# Designing a nanobody against flavin reductase

The target is flavin reductase from Actinomycetes, possibly a single domain of it: MAVSISSFTEAMSRVPAPVTVATTVTPDGRAWGFTASSFCSLSLRPPLILLCLAKEAESHLAFTRAGSFLINVLAAEHAPVALHFARRSHRKVATSGFVPCEKGLPGLPEATARVACSTHSVVAGGDHSIIVGLVESTYVSDRIPLSYCDRAFARPTPLGPDDAGPRKEHDDPHSQGTADLARRDRLRSR

The starting nanobody, numbered sequentially rather than by an antibody scheme: AVQLQASGGGFVQPGGSLRLSCAASGFTSSLTVMGWFRQAPGKEREFVSAIFLRSGSTYYADSVKGRFTISRDNSKNTVYLQMNSLRAEDTATYYCAALDLPSQLDESKEYWGQGTQVTVSS

In silico complex, binder last:
């Protein structure tokens, strides 16, 4: 009775999502990382987040055994970083330009945000594991975040002052630029 | 059976131009992203450029922005990299790559072509 996979993936492709890179270090000292768009706030008290990782991913065991991990929320200019970490290469972290950040974990200094976690729980979810993290520290910047929607990278853009409904019902002679509303769009200064 | 065939490399003087091409074949599903990586001797392979095949959105490494342009031919599953204002540091083997990115980002299967050599020297 479940929907077809093709219908499901088509619908999910229309949902705008964050773009993150999660990193960890396993007890043997190896660094691991993967690109994910499943990052989600879960709880305030205590402060929890989650992300999902395919059980067949090469990094799955690393993250499910990890005691801690770092979430790097990518900025709009970081599409190449997202593509780099979407690969299955075992040298992704070493060739990424990532440096030690919170908890000594590989991180991106220019991220929109970093969210440092201890692993709170790991829950099975079909063909993925849900990794729940307790947030122990954060870094936040004002860089515009990267999003993923319609199977393409995008940047969020505030709505403009003229996003009113259809103008055609009003024969408004000033609807073009004669009464140019101020371009001081503070919604774009995020 | 997935194959990526890269071509168009060569020797060029600084400031010159080259155009690489990469043709994809053997895919049973639509690819979502194709692009280029490069590897100089003794260095790690690095991202150069990518294009999303459906939307046409393009992405570039900072080191090549304004000099390189990626494009696609919708009818042939082929991408091109126009490389202008070439510099000695662009000397590398250039590899075409493809990814089938899912609707929700995760680790993805990647495909690689044979490299094509680009040499920039006076």
């Amino acid at each position: 009775m479940a929907v077809s996979i093709s219908s499901f993936t088509e619908a999910m492709s229309r949902v705008p999502a964050p773009v993150t890179v999660a990193t960890t270090v396993t007890p043997d000292g190896r660094a691991w990382g993967f690109t994910a768009s499943s990052f989600c706030s879960l709880s305030l008290r205590p402060p929890l987040i989650l992300l999902c990782l395919a059980k067949e991913a090469e990094s799955h065991l690393a993250f499910t055994r990890a005691g801690s991990f770092l979430i790097n929320v990518l900025a709009a200019e970081h599409a190449p970083v997202a593509l780099h970490f979407a690969r299955r290469s075992h040298r992704k972290v070493a060739t990424s330009g990532f440096v030690p950040c919170e908890k000594g974990l590989p991180g991106l200094p220019e991220a929109t945000a970093r969210v440092a976690c201890s692993t709170h729980s790991v829950v099975a979810g079909g063909d993925h594991s849900i990794i729940v993290g307790l947030v122990e520290s954060t870094y936040v910047s004002d860089r515009i975040p990267l999003s993923y929607c319609d199977r393409a990278f995008a940047r969020p853009t505030p709505l403009g002052p003229d996003d009113a409904g259809p103008r055609k019902e009003h024969d408004d002679p000033h609807s073009q630029g004669t009464a140019d509303l101020a371009r001081r769009d503070r919604l774009r200064s995020r | 059976a997935v194959q990526l065939q890269a071509s168009g490399g060569g020797f060029v003087q600084p400031g010159g131009s080259l155009r690489l091409s990469c043709a994809a074949s053997g895919f049973t599903s639509s690819l979502t992203v194709m692009g280029w990586f490069r590897q100089a001797p003794g260095k790690e392979r690095e991202f150069v450029s990518a294009i999303f095949l459906r939307s046409g959105s393009t992405y570039y490494a900072d080191s090549v922005k304004g000099r390189f342009t990626i494009s696609r031919d919708n009818s042939k599953n082929t991408v091109y990299l126009q490389m202008n204002s070439l510099r000695a540091e662009d000397t590398a083997t250039y590899y075409c790559a493809a990814l089938d990115l899912p609707s929700q980002l995760d680790e993805s299967k990647e495909y690689w072509g044979q490299g094509t050599q680009v040499t920039v020297s006076s």

Every structure and binding effect described here is predicted by computation, not measured.

## L99I/L105A

How do two changes in the binder's CDR3 loop, L99I/L105A, affect predicted binding?

Result: Predicted binding is essentially unchanged, and the starting design remains the reference. A105 keeps a backbone hydrogen bond to target S37 but gives up leucine's packing against target V19, T35, A36 and Y148. I99 loses a faint contact with target L83. The contacts do not explain why these losses cost so little.

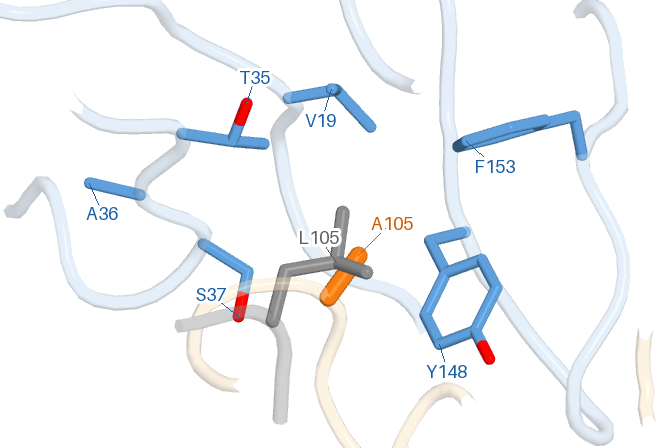
L105A near target V19, T35, S37 and Y148, with the old side chain gray, the new one orange and target residues blue. Each close-up shows one of several predicted models, with close polar atoms joined by dashes; the discussion ignores those that don't recur across predictions.

## F52Y/D106K/E107S

What follows from F52Y/D106K/E107S?

Result: Predicted binding is greatly reduced, and the mutant cannot be placed reliably. In the reference, binder F52 rests against target R151, A152 and F153, binder D106 hydrogen-bonds to target A54 and H128, and binder E107 pairs with target K92. Removing both acids may undo that polar network.

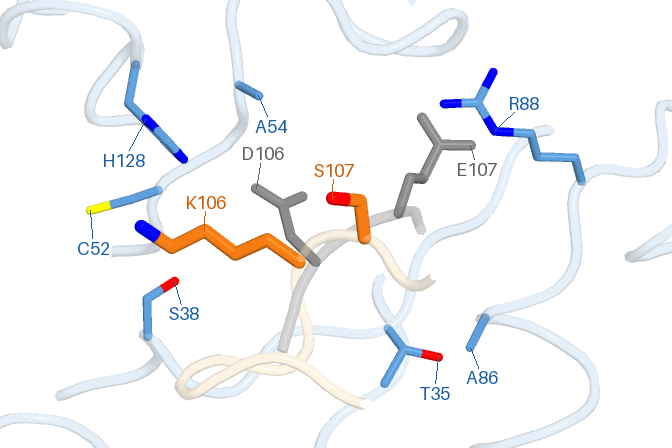
E107S and D106K with target T35, A54, R88 and H128.

## S103P/Q104N/E110D

How does the CDR3 mutant S103P/Q104N/E110D compare?

Result: Predicted binding is greatly improved, and this mutant becomes the reference. P103 keeps serine's contacts with target helix residues T9, M12 and S13, adding packing against target R151 and a backbone hydrogen bond to target S37. N104 hydrogen-bonds to target H128, where glutamine only grazed S37. D110 moves the salt bridge from target R87 to R88. Proline may stiffen the loop while the shorter side chains fit more closely, but no change can be credited alone.

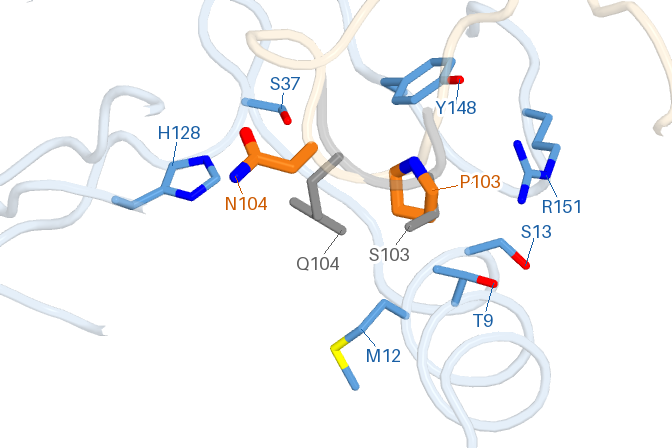
S103P and Q104N with target M12, S13, S37, H128 and R151.

## R54F/L105I/S108L

What happens when R54F/L105I/S108L introduces three hydrophobic side chains?

Result: The changes are predicted to impair binding severely, leaving no dependable structure. They remove binder R54's like-charge approach to target R151, but also alter binder L105, nestled against target V19, T35 and Y148, and binder S108, beside target A86. Different branching at 105 or extra bulk at 108 may outweigh any electrostatic relief.

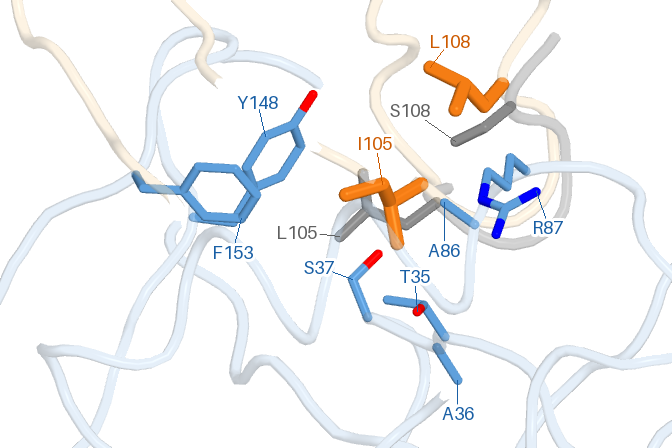
L105I and S108L beside target T35, S37, A86 and Y148.

## P103T/L105N

How does the polar pair P103T/L105N fare?

Result: Predicted binding is sharply reduced. T103 loses target T9 and M12 and the backbone bond to target S37. N105 leaves leucine's partners for target S38 and H128, and the binder shifts. A more flexible, more polar loop may seat less well here.

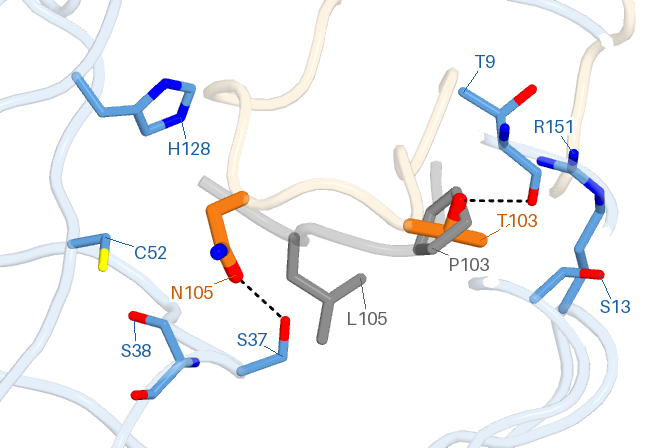
P103T and L105N among target S13, S37, S38 and H128.

## Y59K/P103L

What does Y59K/P103L do?

Result: This mutant is predicted to impair binding greatly, and its placement is uncertain. In the reference, binder Y59 lies against target A79 and F153, and binder P103 against the target helix carrying M12. Lysine lacks the aromatic face and leucine lacks proline's backbone constraint, so either could be responsible.

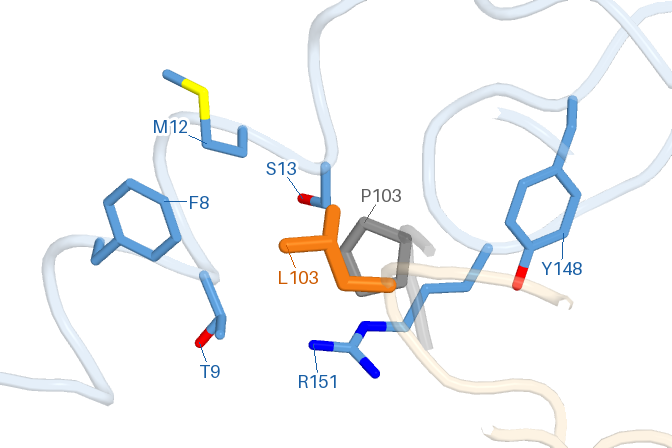
P103L with target T9, M12, S13 and R151.

## F52M/P102Y

How does predicted binding respond to F52M/P102Y?

Result: It is greatly reduced. M52 keeps target F153 but loses R151 and A152, suggesting that a flat ring covers this patch better than a flexible chain. Y102 only brushes target Y148 and R151, without the backbone hydrogen bond that proline made to Y148.

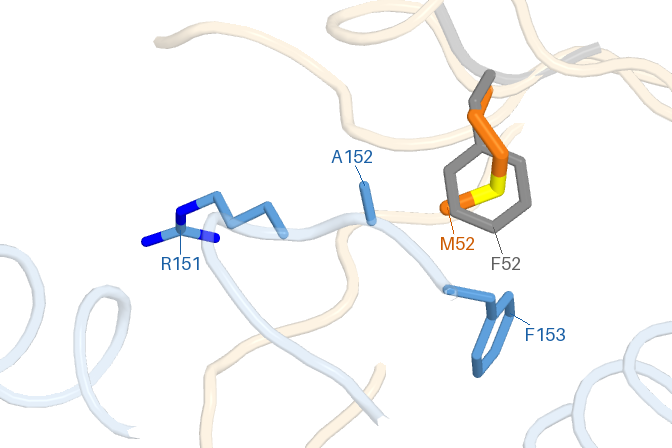
F52M against target R151, A152 and F153.

## L105S/S108F

What is the effect of L105S/S108F, which shrinks one side chain and enlarges another?

Result: Predicted binding is much reduced. S105 retains its backbone bond to target S37 but none of leucine's packing. F108 adds target T35 to its contact with A86, while binder residues 101 to 103 each lose a backbone hydrogen bond. Relocating the bulk may pull the loop out of register.

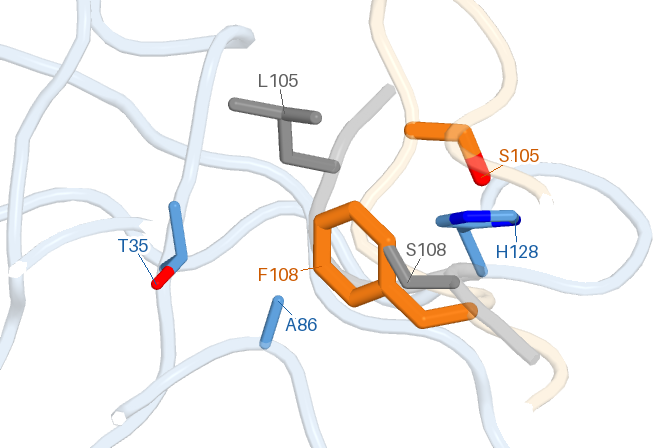
L105S and S108F near target T35, A86 and H128, with the old binder laid onto the new pose.

## S55Y/Y59T/D106Y

Where does S55Y/Y59T/D106Y stand against the reference?

Result: Predicted binding is greatly reduced, with no trustworthy placement. Binder S55 only skimmed target A152, whereas binder Y59 met target A79 and F153. Binder D106 sat against target F34 and L53 and hydrogen-bonded to target T35, A54 and H128, a niche that may be too tight for tyrosine.

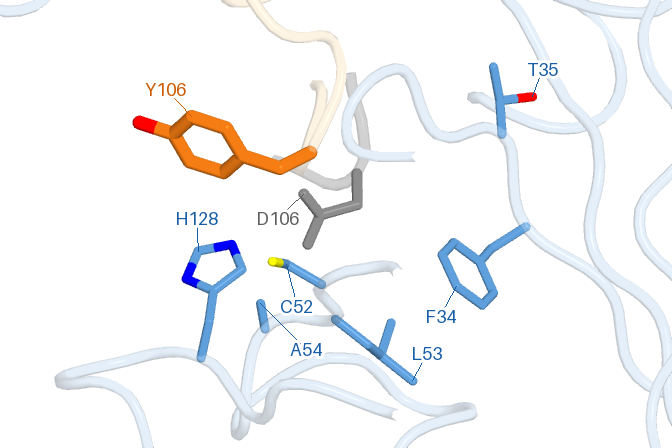
D106Y with target F34, T35, L53, A54 and H128.

## D100N/P103S/L105Q

What comes of D100N/P103S/L105Q?

Result: These changes are predicted to impair binding strongly. Binder residue 100 has no stable contact before or after. S103 keeps the bond to target S37, but its packing shrinks to target M12, and Q105 scarcely reaches the target. The binder shifts, and a new salt bridge from its R54 to target E10 apparently cannot replace the lost packing.

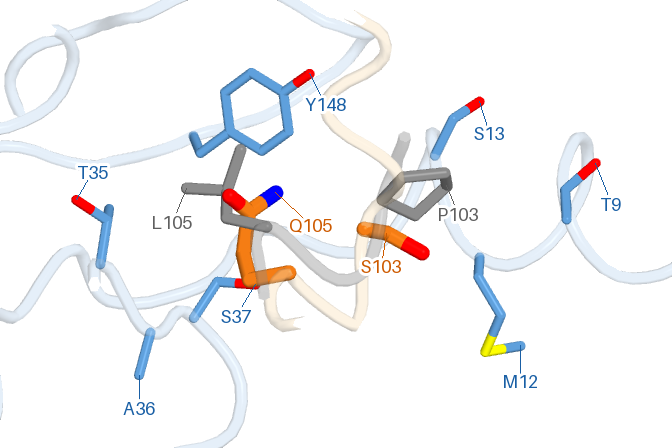
P103S and L105Q near target M12, T35, S37 and Y148.

## A50D/Y59L/L99S

Does A50D/Y59L/L99S alter predicted binding?

Result: Predicted binding is reduced. D50 and S99 trade light contacts around target L83 for a salt bridge and a hydrogen bond, respectively, to target R87. L59 keeps target A79 but loses F153. The binder shifts and its F47 leaves target L83, so the polar gains may not repay the nonpolar losses.

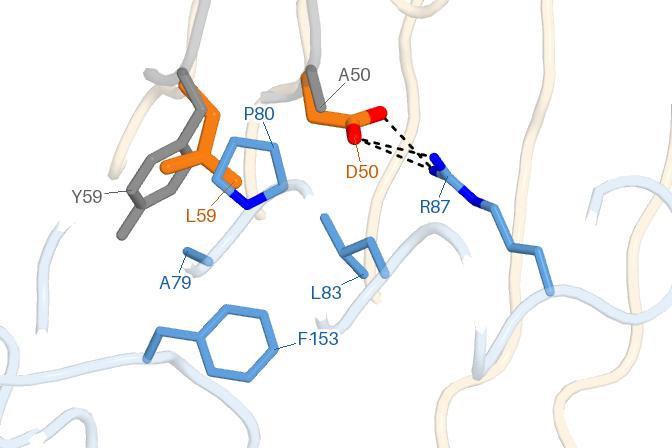
Y59L and A50D with target A79, L83, R87 and F153.

## F52W/D106S

How does F52W/D106S perform?

Result: Predicted binding is severely reduced, and no reliable complex emerges. Tryptophan may crowd the target strand at A152 and F153, where phenylalanine fits. Serine, shorter than aspartate and uncharged, may miss the hydrogen bonds to target A54 and H128.

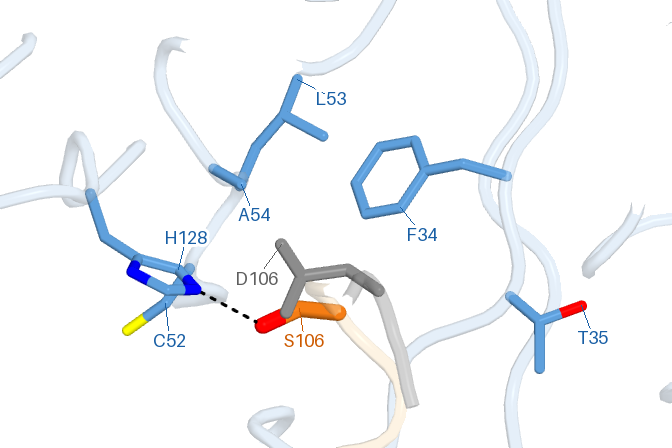
D106S beside target F34, T35, A54 and H128.

## P102G/E107G/D110E

What do two glycines and a longer acid, P102G/E107G/D110E, bring?

Result: The combination is predicted to impair binding. G102 preserves the backbone bond to target Y148, but G107 loses contact with target H128. E110 still lies against target R87 and R88, though without the salt bridge. Binder L101 also loses its backbone bonds to the target, perhaps because the glycines loosen the loop.

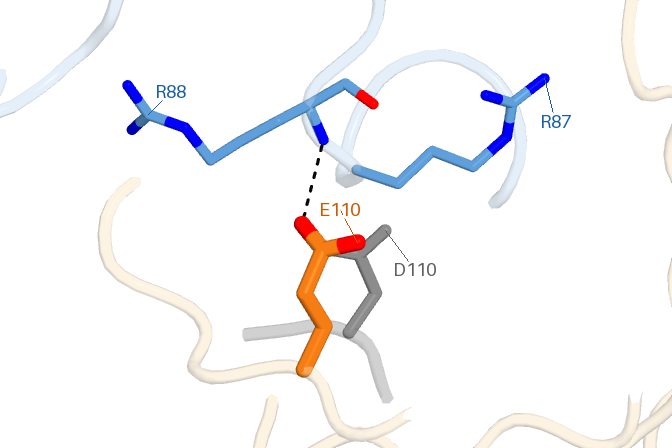
D110E with target R87 and R88.

## A50G/L105V/D106Y

What is predicted for A50G/L105V/D106Y?

Result: Predicted binding is greatly reduced. G50 loses a slight contact with target L83, and V105 only grazes target T35 and S37. Y106 leans on target S38, C52 and H128 without aspartate's hydrogen bonds. The binder moves, possibly to accommodate the ring.

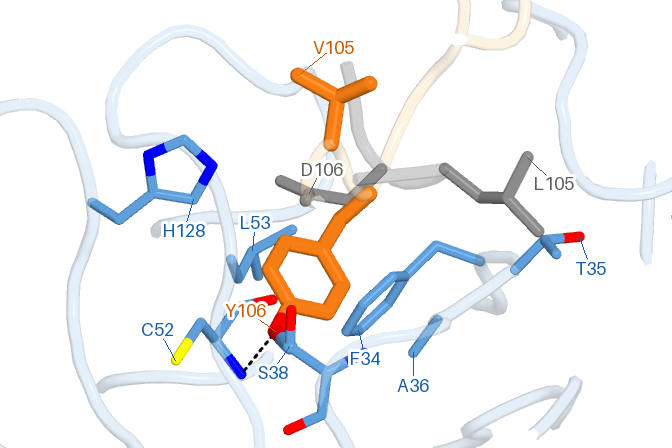
D106Y and L105V among target T35, S38, C52 and H128.

## L99V/L101Y/S108E

How does the target receive L99V/L101Y/S108E?

Result: Predicted binding is heavily reduced, and the model settles on no clear arrangement. Previously, binder L99 lightly met target L83 and A86, binder L101 bonded through its backbone to target Y148 and R151, and binder S108 adjoined target A86. Larger residues at 101 and 108 may not fit, but the cause is unresolved.

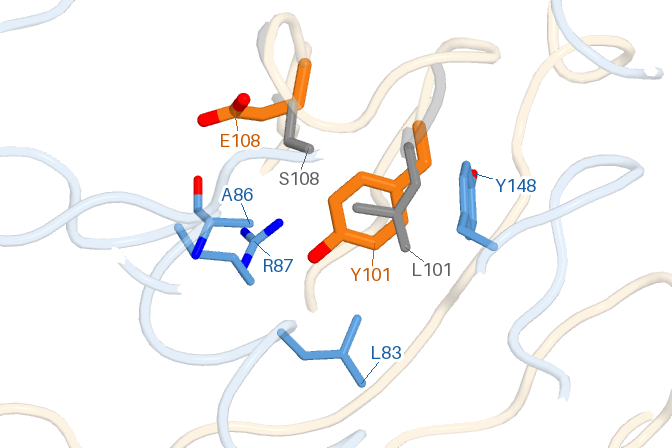
L101Y and S108E near target L83, A86, R87 and Y148.

## L99F/E107A

What happens with L99F/E107A?

Result: The pair is predicted to improve binding and is carried forward in the new reference. F99 presses against target L83, A86 and R87, where leucine hardly reached. A107 gives up glutamate's contact with target H128 but also removes a negative charge near target D127. Fuller packing, less repulsion or both may outweigh the losses, which include binder P102's bond to target Y148.

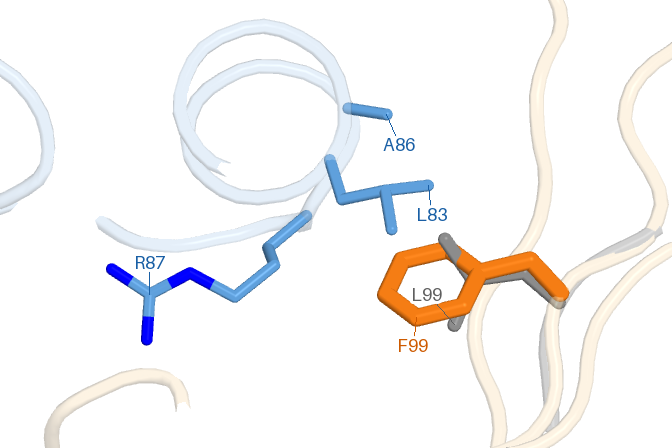
L99F against target L83, A86 and R87.

## P103S/L105F/D110E

How does P103S/L105F/D110E compare with this reference?

Result: Predicted binding is greatly reduced. S103 swaps proline's packing against target M12 and S13 for a hydrogen bond to the M12 backbone. F105 reaches target F153 but loses V19, and E110 adds packing against target R88. Binder F99 loses target L83 and A86, and binder D106 its backbone bond to target T35, suggesting a disturbance along the loop.

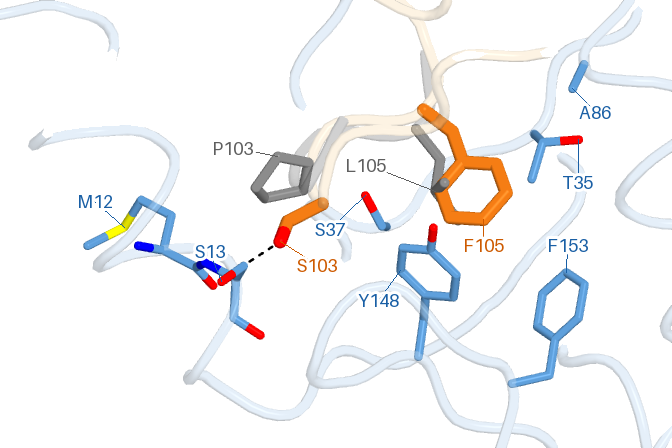
L105F and P103S with target M12, T35, Y148 and F153.

## L105V/D106I

What do the branched residues of L105V/D106I do?

Result: They are predicted to impair binding greatly. V105 keeps target S37 and Y148 but loses V19 and T35. I106 merely rests against target H128, without aspartate's hydrogen bonds or its packing against target F34 and L53. A nonpolar side chain probably leaves this site's polar groups unsatisfied.

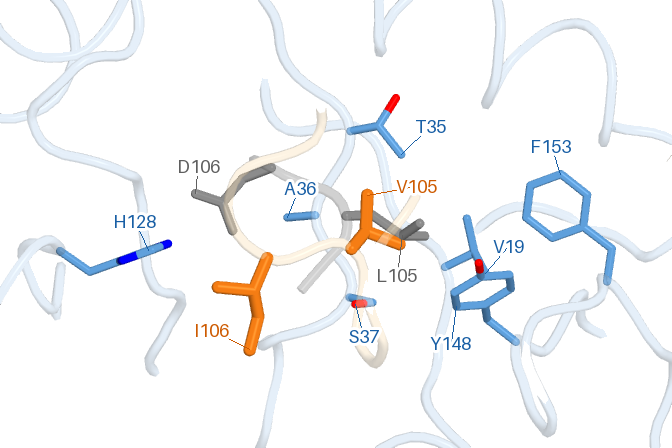
L105V and D106I near target V19, T35, S37, H128 and Y148.

## The resulting design

The best design combines S103P/Q104N/E110D with L99F/E107A. Its predicted binding is greatly improved over the start, and its interface is modelled with confidence.

Its sequence: AVQLQASGGGFVQPGGSLRLSCAASGFTSSLTVMGWFRQAPGKEREFVSAIFLRSGSTYYADSVKGRFTISRDNSKNTVYLQMNSLRAEDTATYYCAAFDLPPNLDASKDYWGQGTQVTVSS

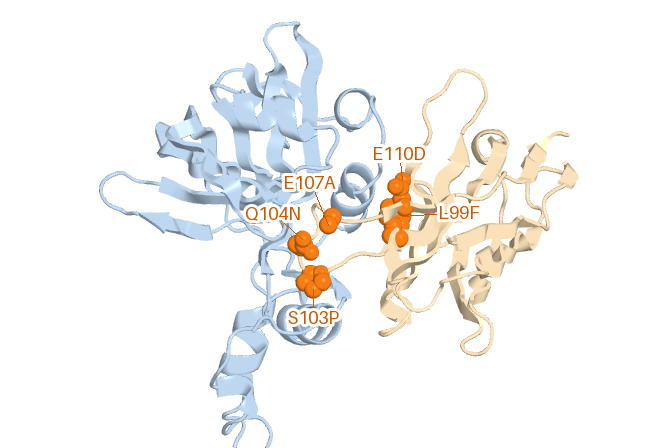
The whole final complex, with the target pale blue, the binder pale orange and side chains that differ from the start as orange spheres.

## What this target wants from a binder

The predictions favor an interface carried mainly by CDR3, although changes come in groups, so each preference is an inference. On the binder, they favor an aromatic ring at 99 against target L83, A86 and R87, proline at 103 against the target helix, and a short amide at 104 for target H128. Aspartate suits binder position 106, bonding to target T35, A54 and H128, and position 110, beside target R87 and R88. Position 107 can be a small, neutral alanine.

Leucine is the safest choice at binder position 105: alanine is tolerated in the starting loop alongside L99I, but every later mutant replacing it has much lower predicted binding. Outside CDR3, the predictions favor keeping the binder's aromatic F52 and Y59, while its framework residues F37, E44, F47 and W112 add contacts that remain untested.

The predictions disfavor mutants that replace binder D106, F52 or P103, put large side chains at 108, or add glycines to CDR3. They also disfavor gaining a salt bridge at the cost of shifting the binder and losing its packing.